User: The target is a TetR family transcriptional regulator from Bacteroidota, and the binder is a 63-residue minibinder.

Target sequence: MRGRPTIYEDAAVVKKAQEVFWQKGYSATSLSDLQKATGAGAGSFYNTFKGGKKEVFQKAIEERRLAFDAFKIELSKSESPLELIKDFFRSIASAEENEHLKGCIIANTVVEMTFIDEALEANAVQILKEVEQMFTQAIKNEQIKGKLKNQADPEILGRYLITFWCGLNTLRRMYLDKNVLKKQIEMQLAVIS

Starting binder sequence: MSDEETLREQLRRDVDAIRAVRRAGENAAAFLASQPQLDRFLFPRLLRQAQERGELNLDPNGD

Co-folded model of the target and the binder:
């Protein structure tokens, strides 16, 4: 293995770089920031990421897609997929303060890249559309099974959920009282009952 | 790739990251606590499934 922390070059390196991008955004993150976070020297960094900062960011974003793919599979296996979705939203209330400040890296990317990099913006938009479709399909299936009282258009309910997710993640830094956040989340999740 | 293989791959990536952090002499518990919310939500679920199947090579604290 080459370089001091070459053990990281697979999963951990991408996750460490992702953390920096999550905190600072793409534009404000320097190569030096990434080297410090990953422990990689300049040479080792280029051997891993020949496309530089943009490649690292793309890999950090793609890493999120894999996690969402795993969640989609867990939903497809669940006997109570809407409760699994609700439990995921509920988990936001137990997060620590630094998590609230970070929000959703995908939603953050859409906002940052809108006037900076069309390809990076489009990639993040596509991921959010995939998550929205996942919500829509889960809702539609539960409506057909008679397990969901709300029979509104499942595409609108799916859009409601992705809108709530992005809005909550953008604004959760304002709501550090966990009890109030829990009540807000429960009230808004009651829409899919 | 099958759904089960996809879940194993996600768990493997998480386990590998934890092991790499430990090999670098860094705090694995702090690393886990700093992971994205979806990852922290999924990890214990996927780990429990692997343990129920006896897949010790997918245990971050494993032998």
């Amino acid at each position: 293995m080459r370089g001091r922390p070459t053990i990281y070059e697979d999963a951990a390196v991408v996750k460490k770089a992702q953390e920096v991008f999550w905190q600072k955004g793409y534009s404000a993150t320097s190569l030096s920031d990434l080297q410090k976070a990953t422990g990689a020297g300049a040479g080792s960094f280029y051997n891993t990421f020949k496309g530089g900062k943009k490649e690292v960011f793309q890999k950090a974003i793609e890493e999120r897609r894999l996690a969402f793919d795993a969640f989609k599979i867990e939903l497809s296996k669940s006997e109570s997929p809407l409760e699994l979705i609700k439990d995921f939203f509920r988990s936001i209330a137990s997060a620590e303060e630094n998590e609230h400040l970070k929000g959703c890296i995908i939603a953050n990317t859409v906002v940052e890249m809108t006037f900076i990099d069309e390809a990076l913006e489009a990639n993040a938009v596509q991921i959010l559309k995939e998550v929205e479709q996942m919500f829509t399909q889960a809702i539609k299936n539960e409506q057909i099974k008679g397990k969901l009282k709300n029979q509104a258009d499942p595409e609108i309910l799916g859009r409601y959920l992705i809108t709530f997710w992005c809005g909550l993640n953008t604004l959760r830094r304002m709501y550090l009282d966990k009890n109030v956040l829990k009540k807000q989340i429960e009230m808004q999740l009651a829409v899919i009952s | 790739m099958s759904d089960e293989e996809t879940l194993r791959e996600q768990l493997r990536r998480d386990v590998d990251a934890i092991r790499a952090v430990r090999r670098a002499g860094e705090n694995a518990a702090a690393f886990l606590a700093s992971q994205p919310q979806l990852d922290r939500f999924l990890f214990p679920r996927l780990l429990r499934q692997a343990q129920e199947r006896g897949e010790l090579n997918l245990d971050p604290n494993g032998d």

What is the site like?

Advisor: It is mostly helical. The target's A67, F68, F71, L84, F88 and I92 form a nonpolar surface that extends to L66, A70 and I73. Around it lie charged residues, including K15, E63, R64, E74 and E99. Every structure and every effect on binding here comes from computation, not experiment. Each design is made from, and compared with, the best so far, called the incumbent.

User: Take R13Q with R40A. The binder's R13, in helix 1, forms a salt bridge with target E63 and touches L66, while R40, in helix 3, pairs with target E99. What happens?

Advisor: Predicted affinity is much lower, so the starting design stays. The variant cannot be placed reliably on the target. Removing two positive charges that face glutamates is a plausible cause, though their separate costs are unknown.

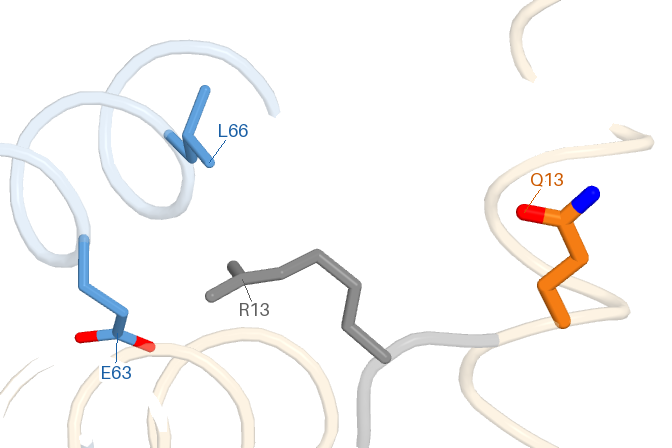
R13Q, laid onto the earlier pose near target E63 and L66, with the old side chain gray, the new one orange and target residues blue. Only one of the repeated predictions is pictured each time, with dashes for its possible hydrogen bonds; some don't hold up in repeat predictions, and the text doesn't count them.

User: What about R13E with R23E, both in helix 1? R13 pairs with target E63, and R23 has no steady partner.

Advisor: This design is predicted to bind more weakly and is dropped. Its pose is uncertain. A glutamate at position 13 would probably repel target E63, but R23E may contribute too.

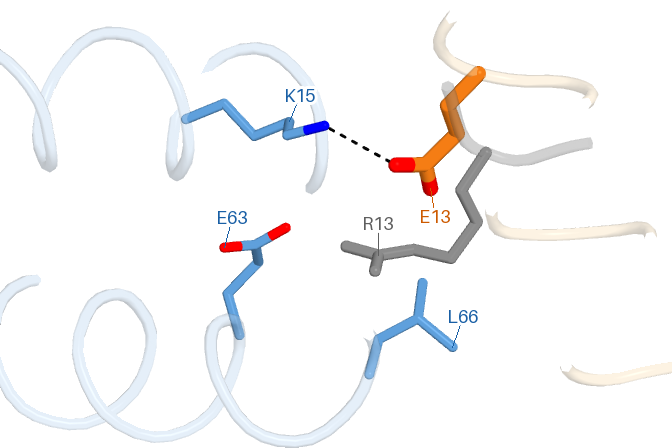
R13E beside target K15, E63 and L66.

User: In helix 3, L38 rests against target A67, F68, F71 and F88, and Q49 hydrogen-bonds to target E74 and K77. How does L38S with Q49Y fare?

Advisor: The pair is predicted to be very harmful and is not kept. No dependable pose emerges. Small, polar serine would likely leave the aromatic patch unfilled, and tyrosine may not reproduce the glutamine's hydrogen bonds.

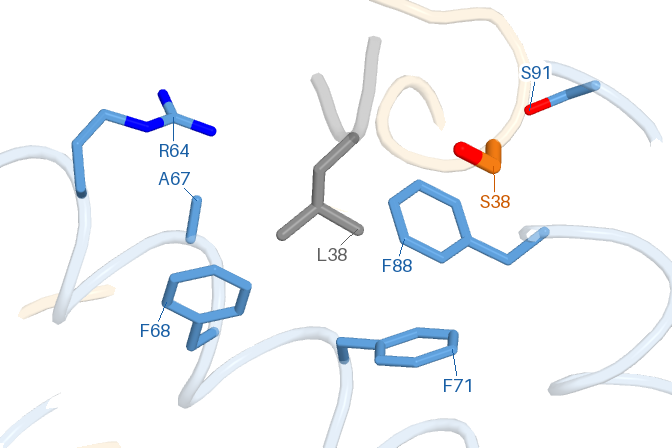
L38S, overlaid on the earlier pose, among target A67, F68, F71 and F88.

User: And Q37P alone? Q37, at the start of helix 3, touches target I92, hydrogen-bonds to R172 and has a backbone hydrogen bond with E99.

Advisor: Predicted affinity is far lower, leaving the incumbent in place. With no trustworthy pose, I can only infer that this design suffers from losing the glutamine's hydrogen bonds, since proline has neither a polar side chain nor a backbone NH.

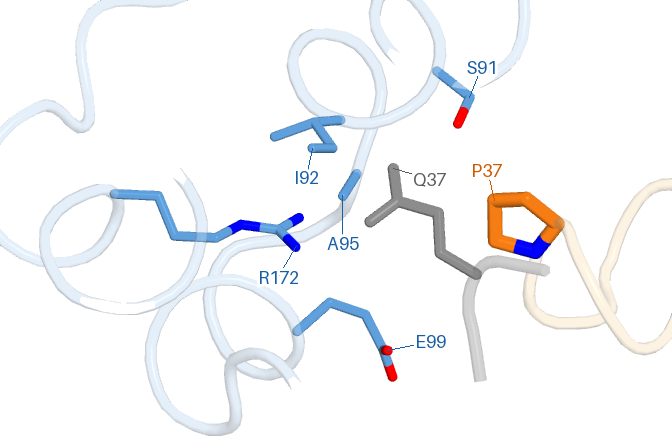
Q37P with target I92, E99 and R172.

User: E9, in helix 1, makes no steady contact with the target. What does E9L do?

Advisor: The design is predicted to bind much more tightly and becomes the incumbent. L9 lies against target L66. The binder's Q10 also reaches L66 and its T6 meets target D69, while its L42 leaves target A70. Leucine probably covers the nonpolar L66 better, and removing a negative charge near this acidic stretch of the target may also help.

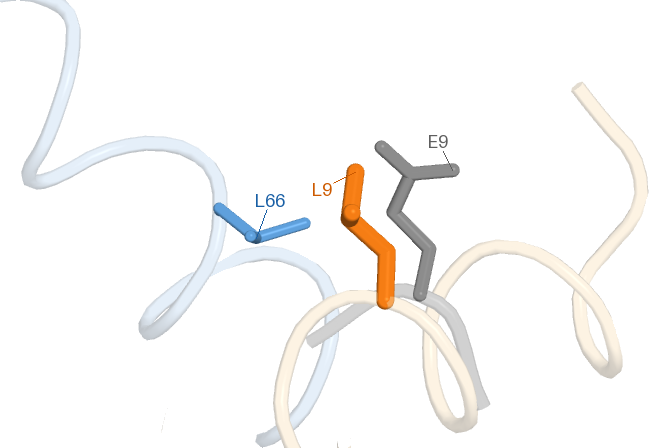
E9L next to target L66.

User: With L9 in place, what about L7M and R40M? L7, in helix 1, contacts target A70 and I73, and R40 has its salt bridge to target E99.

Advisor: Together they are predicted to be very harmful, and neither is retained. How this variant would sit is unclear. Methionine cannot replace the salt bridge, and both designs lacking R40 fare badly, but each carries a second swap that could be responsible.

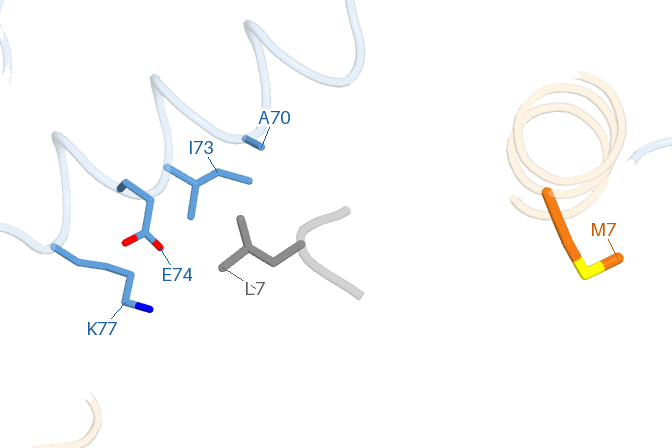
L7M, superimposed on the earlier pose, near target A70 and I73.

User: T6, in helix 1, touches target D69 and I73. How does T6I compare?

Advisor: Predicted affinity is about the same, so T6 stays. Isoleucine touches the same two residues, which suggests that either branched side chain serves and the threonine hydroxyl adds little.

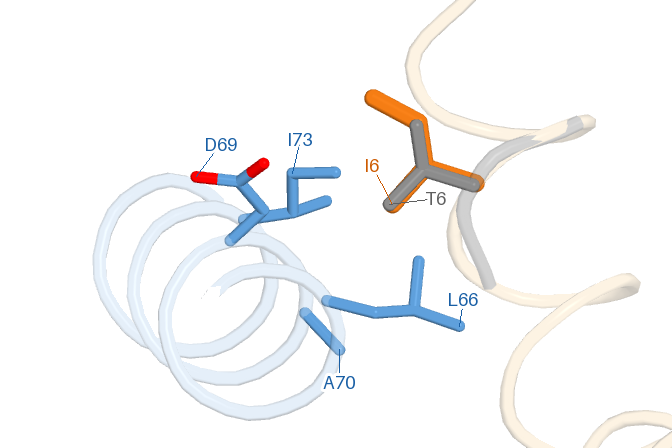
T6I with target L66, D69, A70 and I73.

User: D16, further along helix 1, only grazes target Y8. What comes of D16I?

Advisor: It is predicted to bind far more weakly and is set aside. I16 does settle against Y8, but elsewhere the binder's Q37 loses contact with target F88 and I92, and its hydrogen bond to S91 moves to that residue's backbone. Target K77 gains a salt bridge with binder E4 but also has the like-charged binder R53 nearby. These shifts may outweigh the local gain, though the contacts do not clearly explain so large a drop.

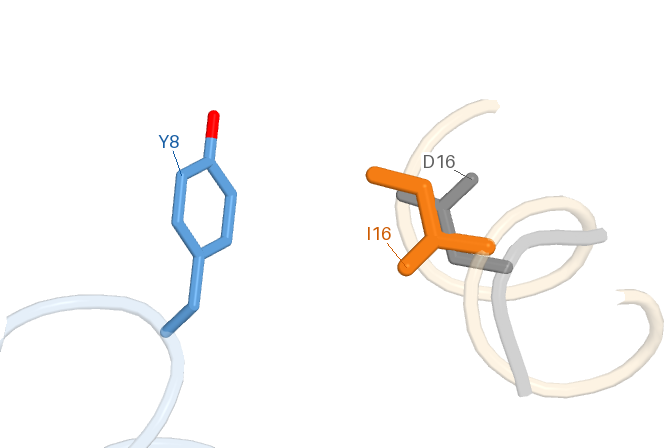
D16I beside target Y8.

User: L46, in helix 3, leans on target E74. What about L46V?

Advisor: Predicted affinity is much lower, and L46 remains. The variant has no reliable placement. Leucine may be long enough to reach the nonpolar stem of E74 where valine is not, and valine is also less suited to a helix.

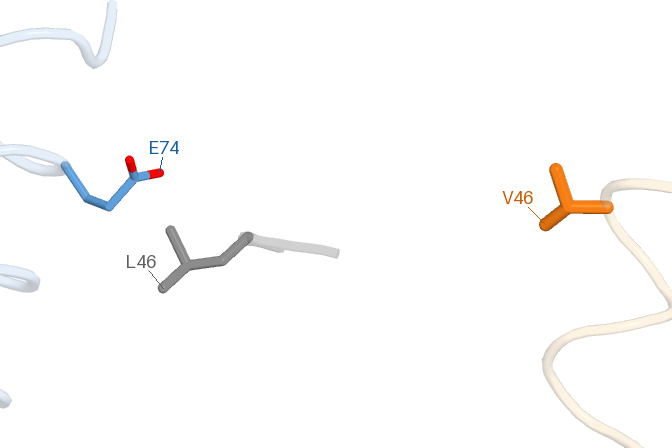
L46V, laid over the earlier pose, with target E74.

User: Consider L9I with Q35W. L9 contacts target L66, and Q35, in the loop before helix 3, brushes target K15 and E99.

Advisor: The pair is predicted to be harmless but no improvement, so the incumbent holds. I9 has no steady contact, while W35 lies against target K15. The binder's D14 and A17 also engage K15, although its T6, Q10 and R13 each lose a contact. Gains and losses may roughly cancel.

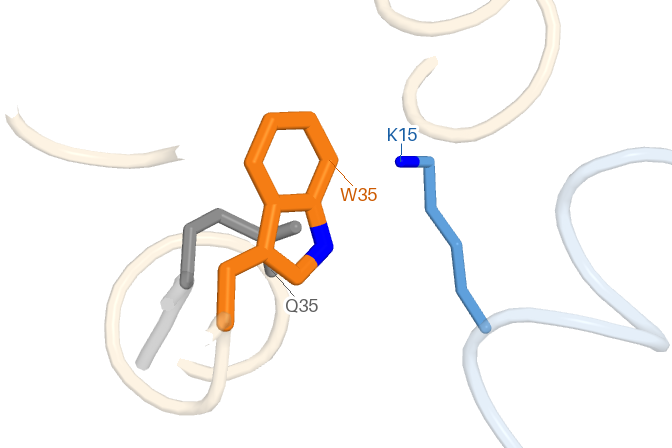
Q35W near target K15.

User: What about L7Y with L38V? In the incumbent, L7 touches target A70 and I73, and L38 touches target A67, F71 and F88.

Advisor: This design is predicted to bind much more weakly and is discarded. Its contacts cannot be read with confidence. Tyrosine may crowd the target helix, valine may fall short of the aromatic patch, or both.

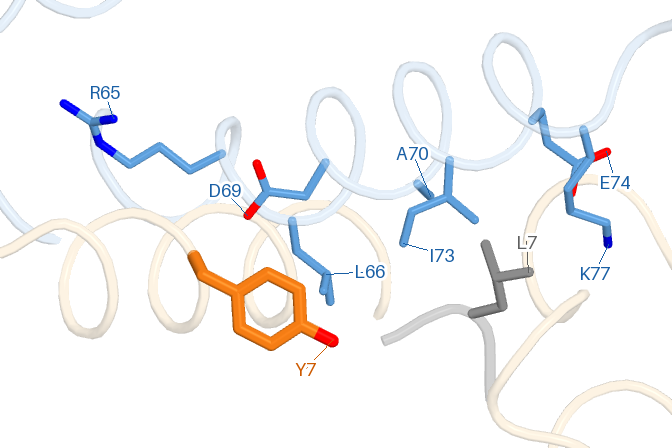
L7Y, placed on the earlier pose, with target A70, I73, E74 and K77.

User: How does D14Q with Q37P do? D14, in helix 1, has no steady contact. Q37 now touches target F88 and I92 and hydrogen-bonds to S91 and R172.

Advisor: Predicted affinity is higher, and both swaps join E9L in the incumbent. P37 nestles against target W22, F88, I92 and E99, while Q14 just reaches target K15. The binder's A17 and F31 also meet K15, and its E26 pairs with target K16, though its Q10 and R13 lose some packing.

Proline often suits the start of a helix, and its ring can fit nonpolar neighbors. Yet Q37P alone is predicted to be very harmful in the starting design, so its effect seems to depend on E9L, D14Q or both.

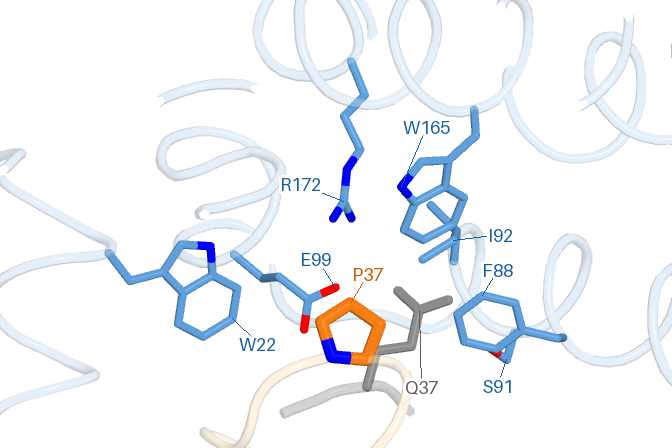
Q37P among target W22, F88, I92 and E99.

User: F31, in helix 2, lies against target K15 and K16, and L38 against target A67, F68, F71 and F88. What do F31Y and L38M do?

Advisor: They leave predicted affinity essentially unchanged and are not adopted. M38 keeps the leucine's partners, so a flexible nonpolar chain of similar size appears to fit. Y31 only skims target E19. The salt bridge to target K16 is lost, perhaps offset by new hydrogen bonds from binder Q35 and R40.

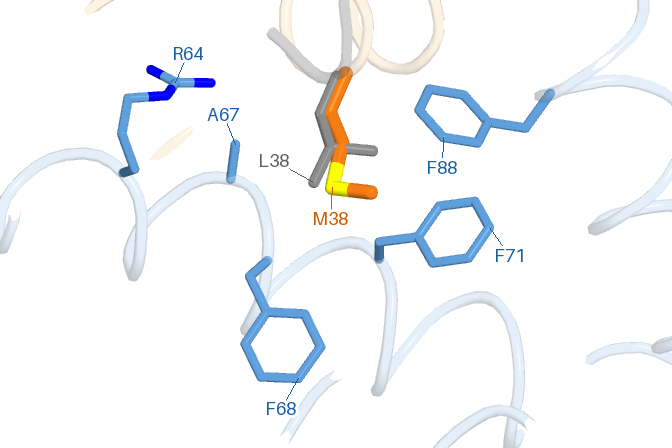
L38M with target A67, F68, F71 and F88.

User: And A17F with Q35A? A17, in helix 1, touches target K15, while Q35 has only glancing contact with target K15, Q18, W22 and E99.

Advisor: That combination is predicted to be very harmful, so the incumbent stands. F17 finds no steady partner, and A35 remains at the fringe of target W22 and E99. The binder's D3 and T6 both come away from target I73. The bulky ring may displace helix 1, although Q35A cannot be ruled out.

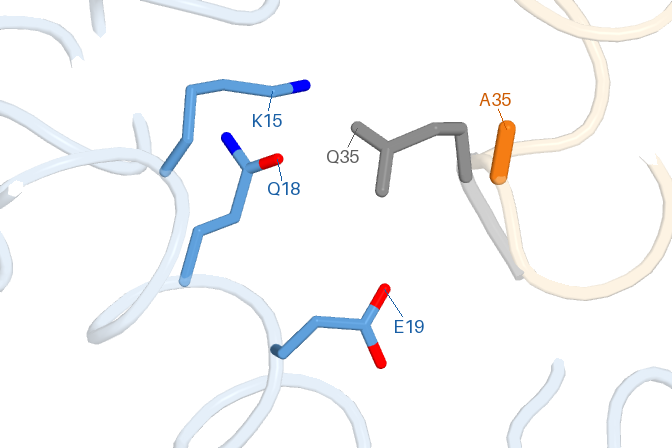
Q35A near target K15, Q18 and E19.

User: What about L38F with F41L? L38 sits on target A67, F68, F71 and F88, and F41, a turn along helix 3, on target F71, L84, D87 and F88.

Advisor: Predicted affinity is lower, and the design is dropped. F38 keeps the same partners, but L41 retains only F88, and the binder's P37 loses target W22, I92 and E99. The overall composition is unchanged, so where the large ring sits seems to matter.

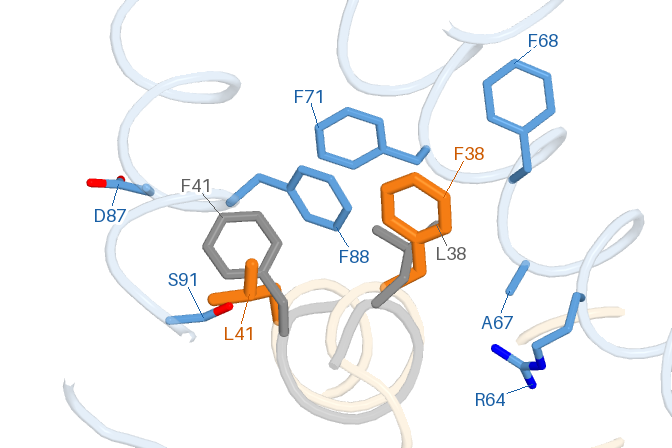
L38F and F41L among target A67, F68, F71, D87 and F88.

User: In helix 1, Q10 contacts target A67 and A70, and A24 contacts target Y8. How does Q10A with A24N fare?

Advisor: It is predicted to bind more tightly and takes over as incumbent. A10 touches target L66, and N24 has no steady contact. The binder's R13 now rests on target A11 and E63, and its Q14 hydrogen-bonds to target K15, while its F31 leaves target K16. Small, helix-favoring alanine may let helix 1 settle better, but neither swap is assessed alone.

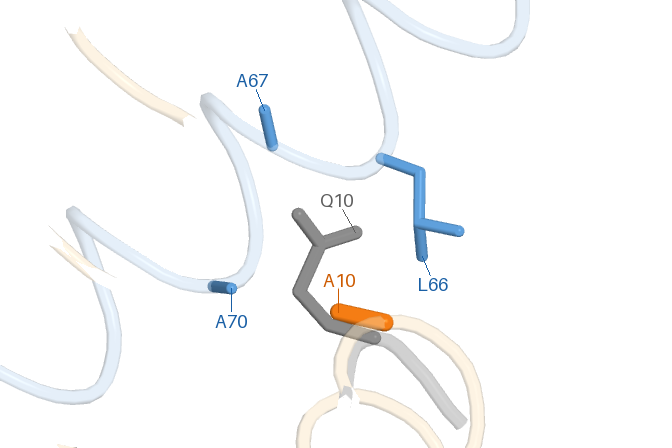
Q10A beside target L66, A67 and A70.

User: L46 still leans on target E74. What does L46S do?

Advisor: The swap is predicted to be harmful and is not kept. S46 hardly reaches E74, and the binder's L42 loses target A67. As with valine, a shorter side chain seems unable to do the leucine's job, though the contacts do not explain why valine's penalty is larger.

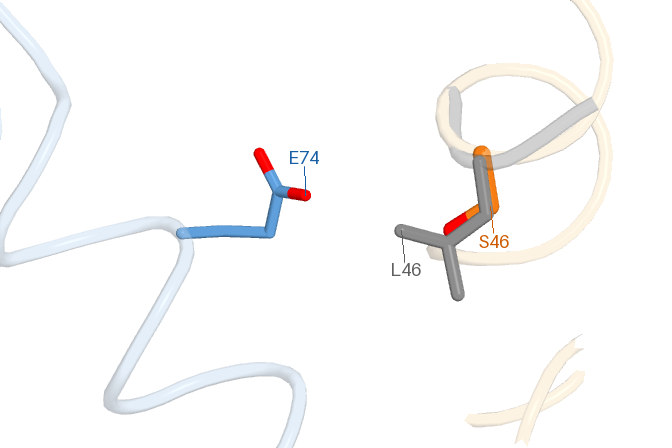
L46S next to target E74.

User: Which design is best overall?

Advisor: The one carrying E9L, Q10A, D14Q, A24N and Q37P. Its predicted affinity is far higher than the starting design's, and its interface is modelled with confidence.

Its sequence is: MSDEETLRLALRRQVDAIRAVRRNGENAAAFLASQPPLDRFLFPRLLRQAQERGELNLDPNGD

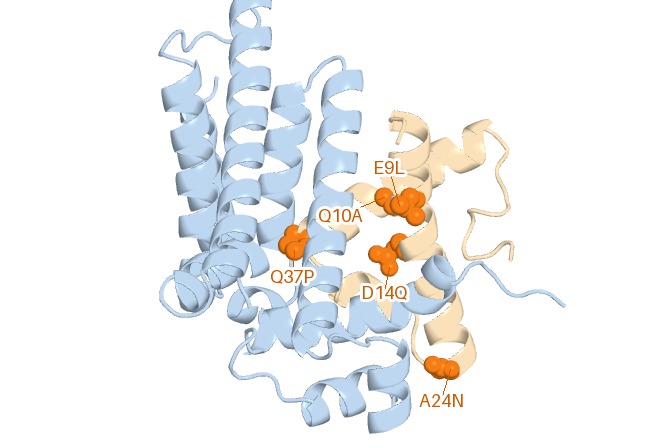
The whole final complex, with the target pale blue, the binder pale orange and side chains that differ from the start as orange spheres.

User: What does this target want from a binder?

Advisor: The predictions favor a nonpolar core on binder helix 3: leucine or methionine at 38 and phenylalanine at 41 against target F71 and F88, with L42 alongside and leucine at 46 reaching target E74. Proline at 37 fits by target W22 and I92, but is favored only in designs that also have L9 and Q14.

Around that core, the best model matches charges, pairing binder R13 with target E63, D39 with target K15 and R64, and R40 with target E99. On helix 1, the predictions favor leucine at 9 against target L66, the one gain traced to a single swap. The best design also has leucine at 7, alanines at 10 and 17, and a hydrogen-bonding glutamine at 14, while position 6 accepts threonine or isoleucine.

The predictions argue against shortening L46 or putting isoleucine at 16. On the less certain evidence of paired swaps, they also disfavor removing R13 or R40, shrinking 38 or 41, and placing bulky rings at 7 or 17.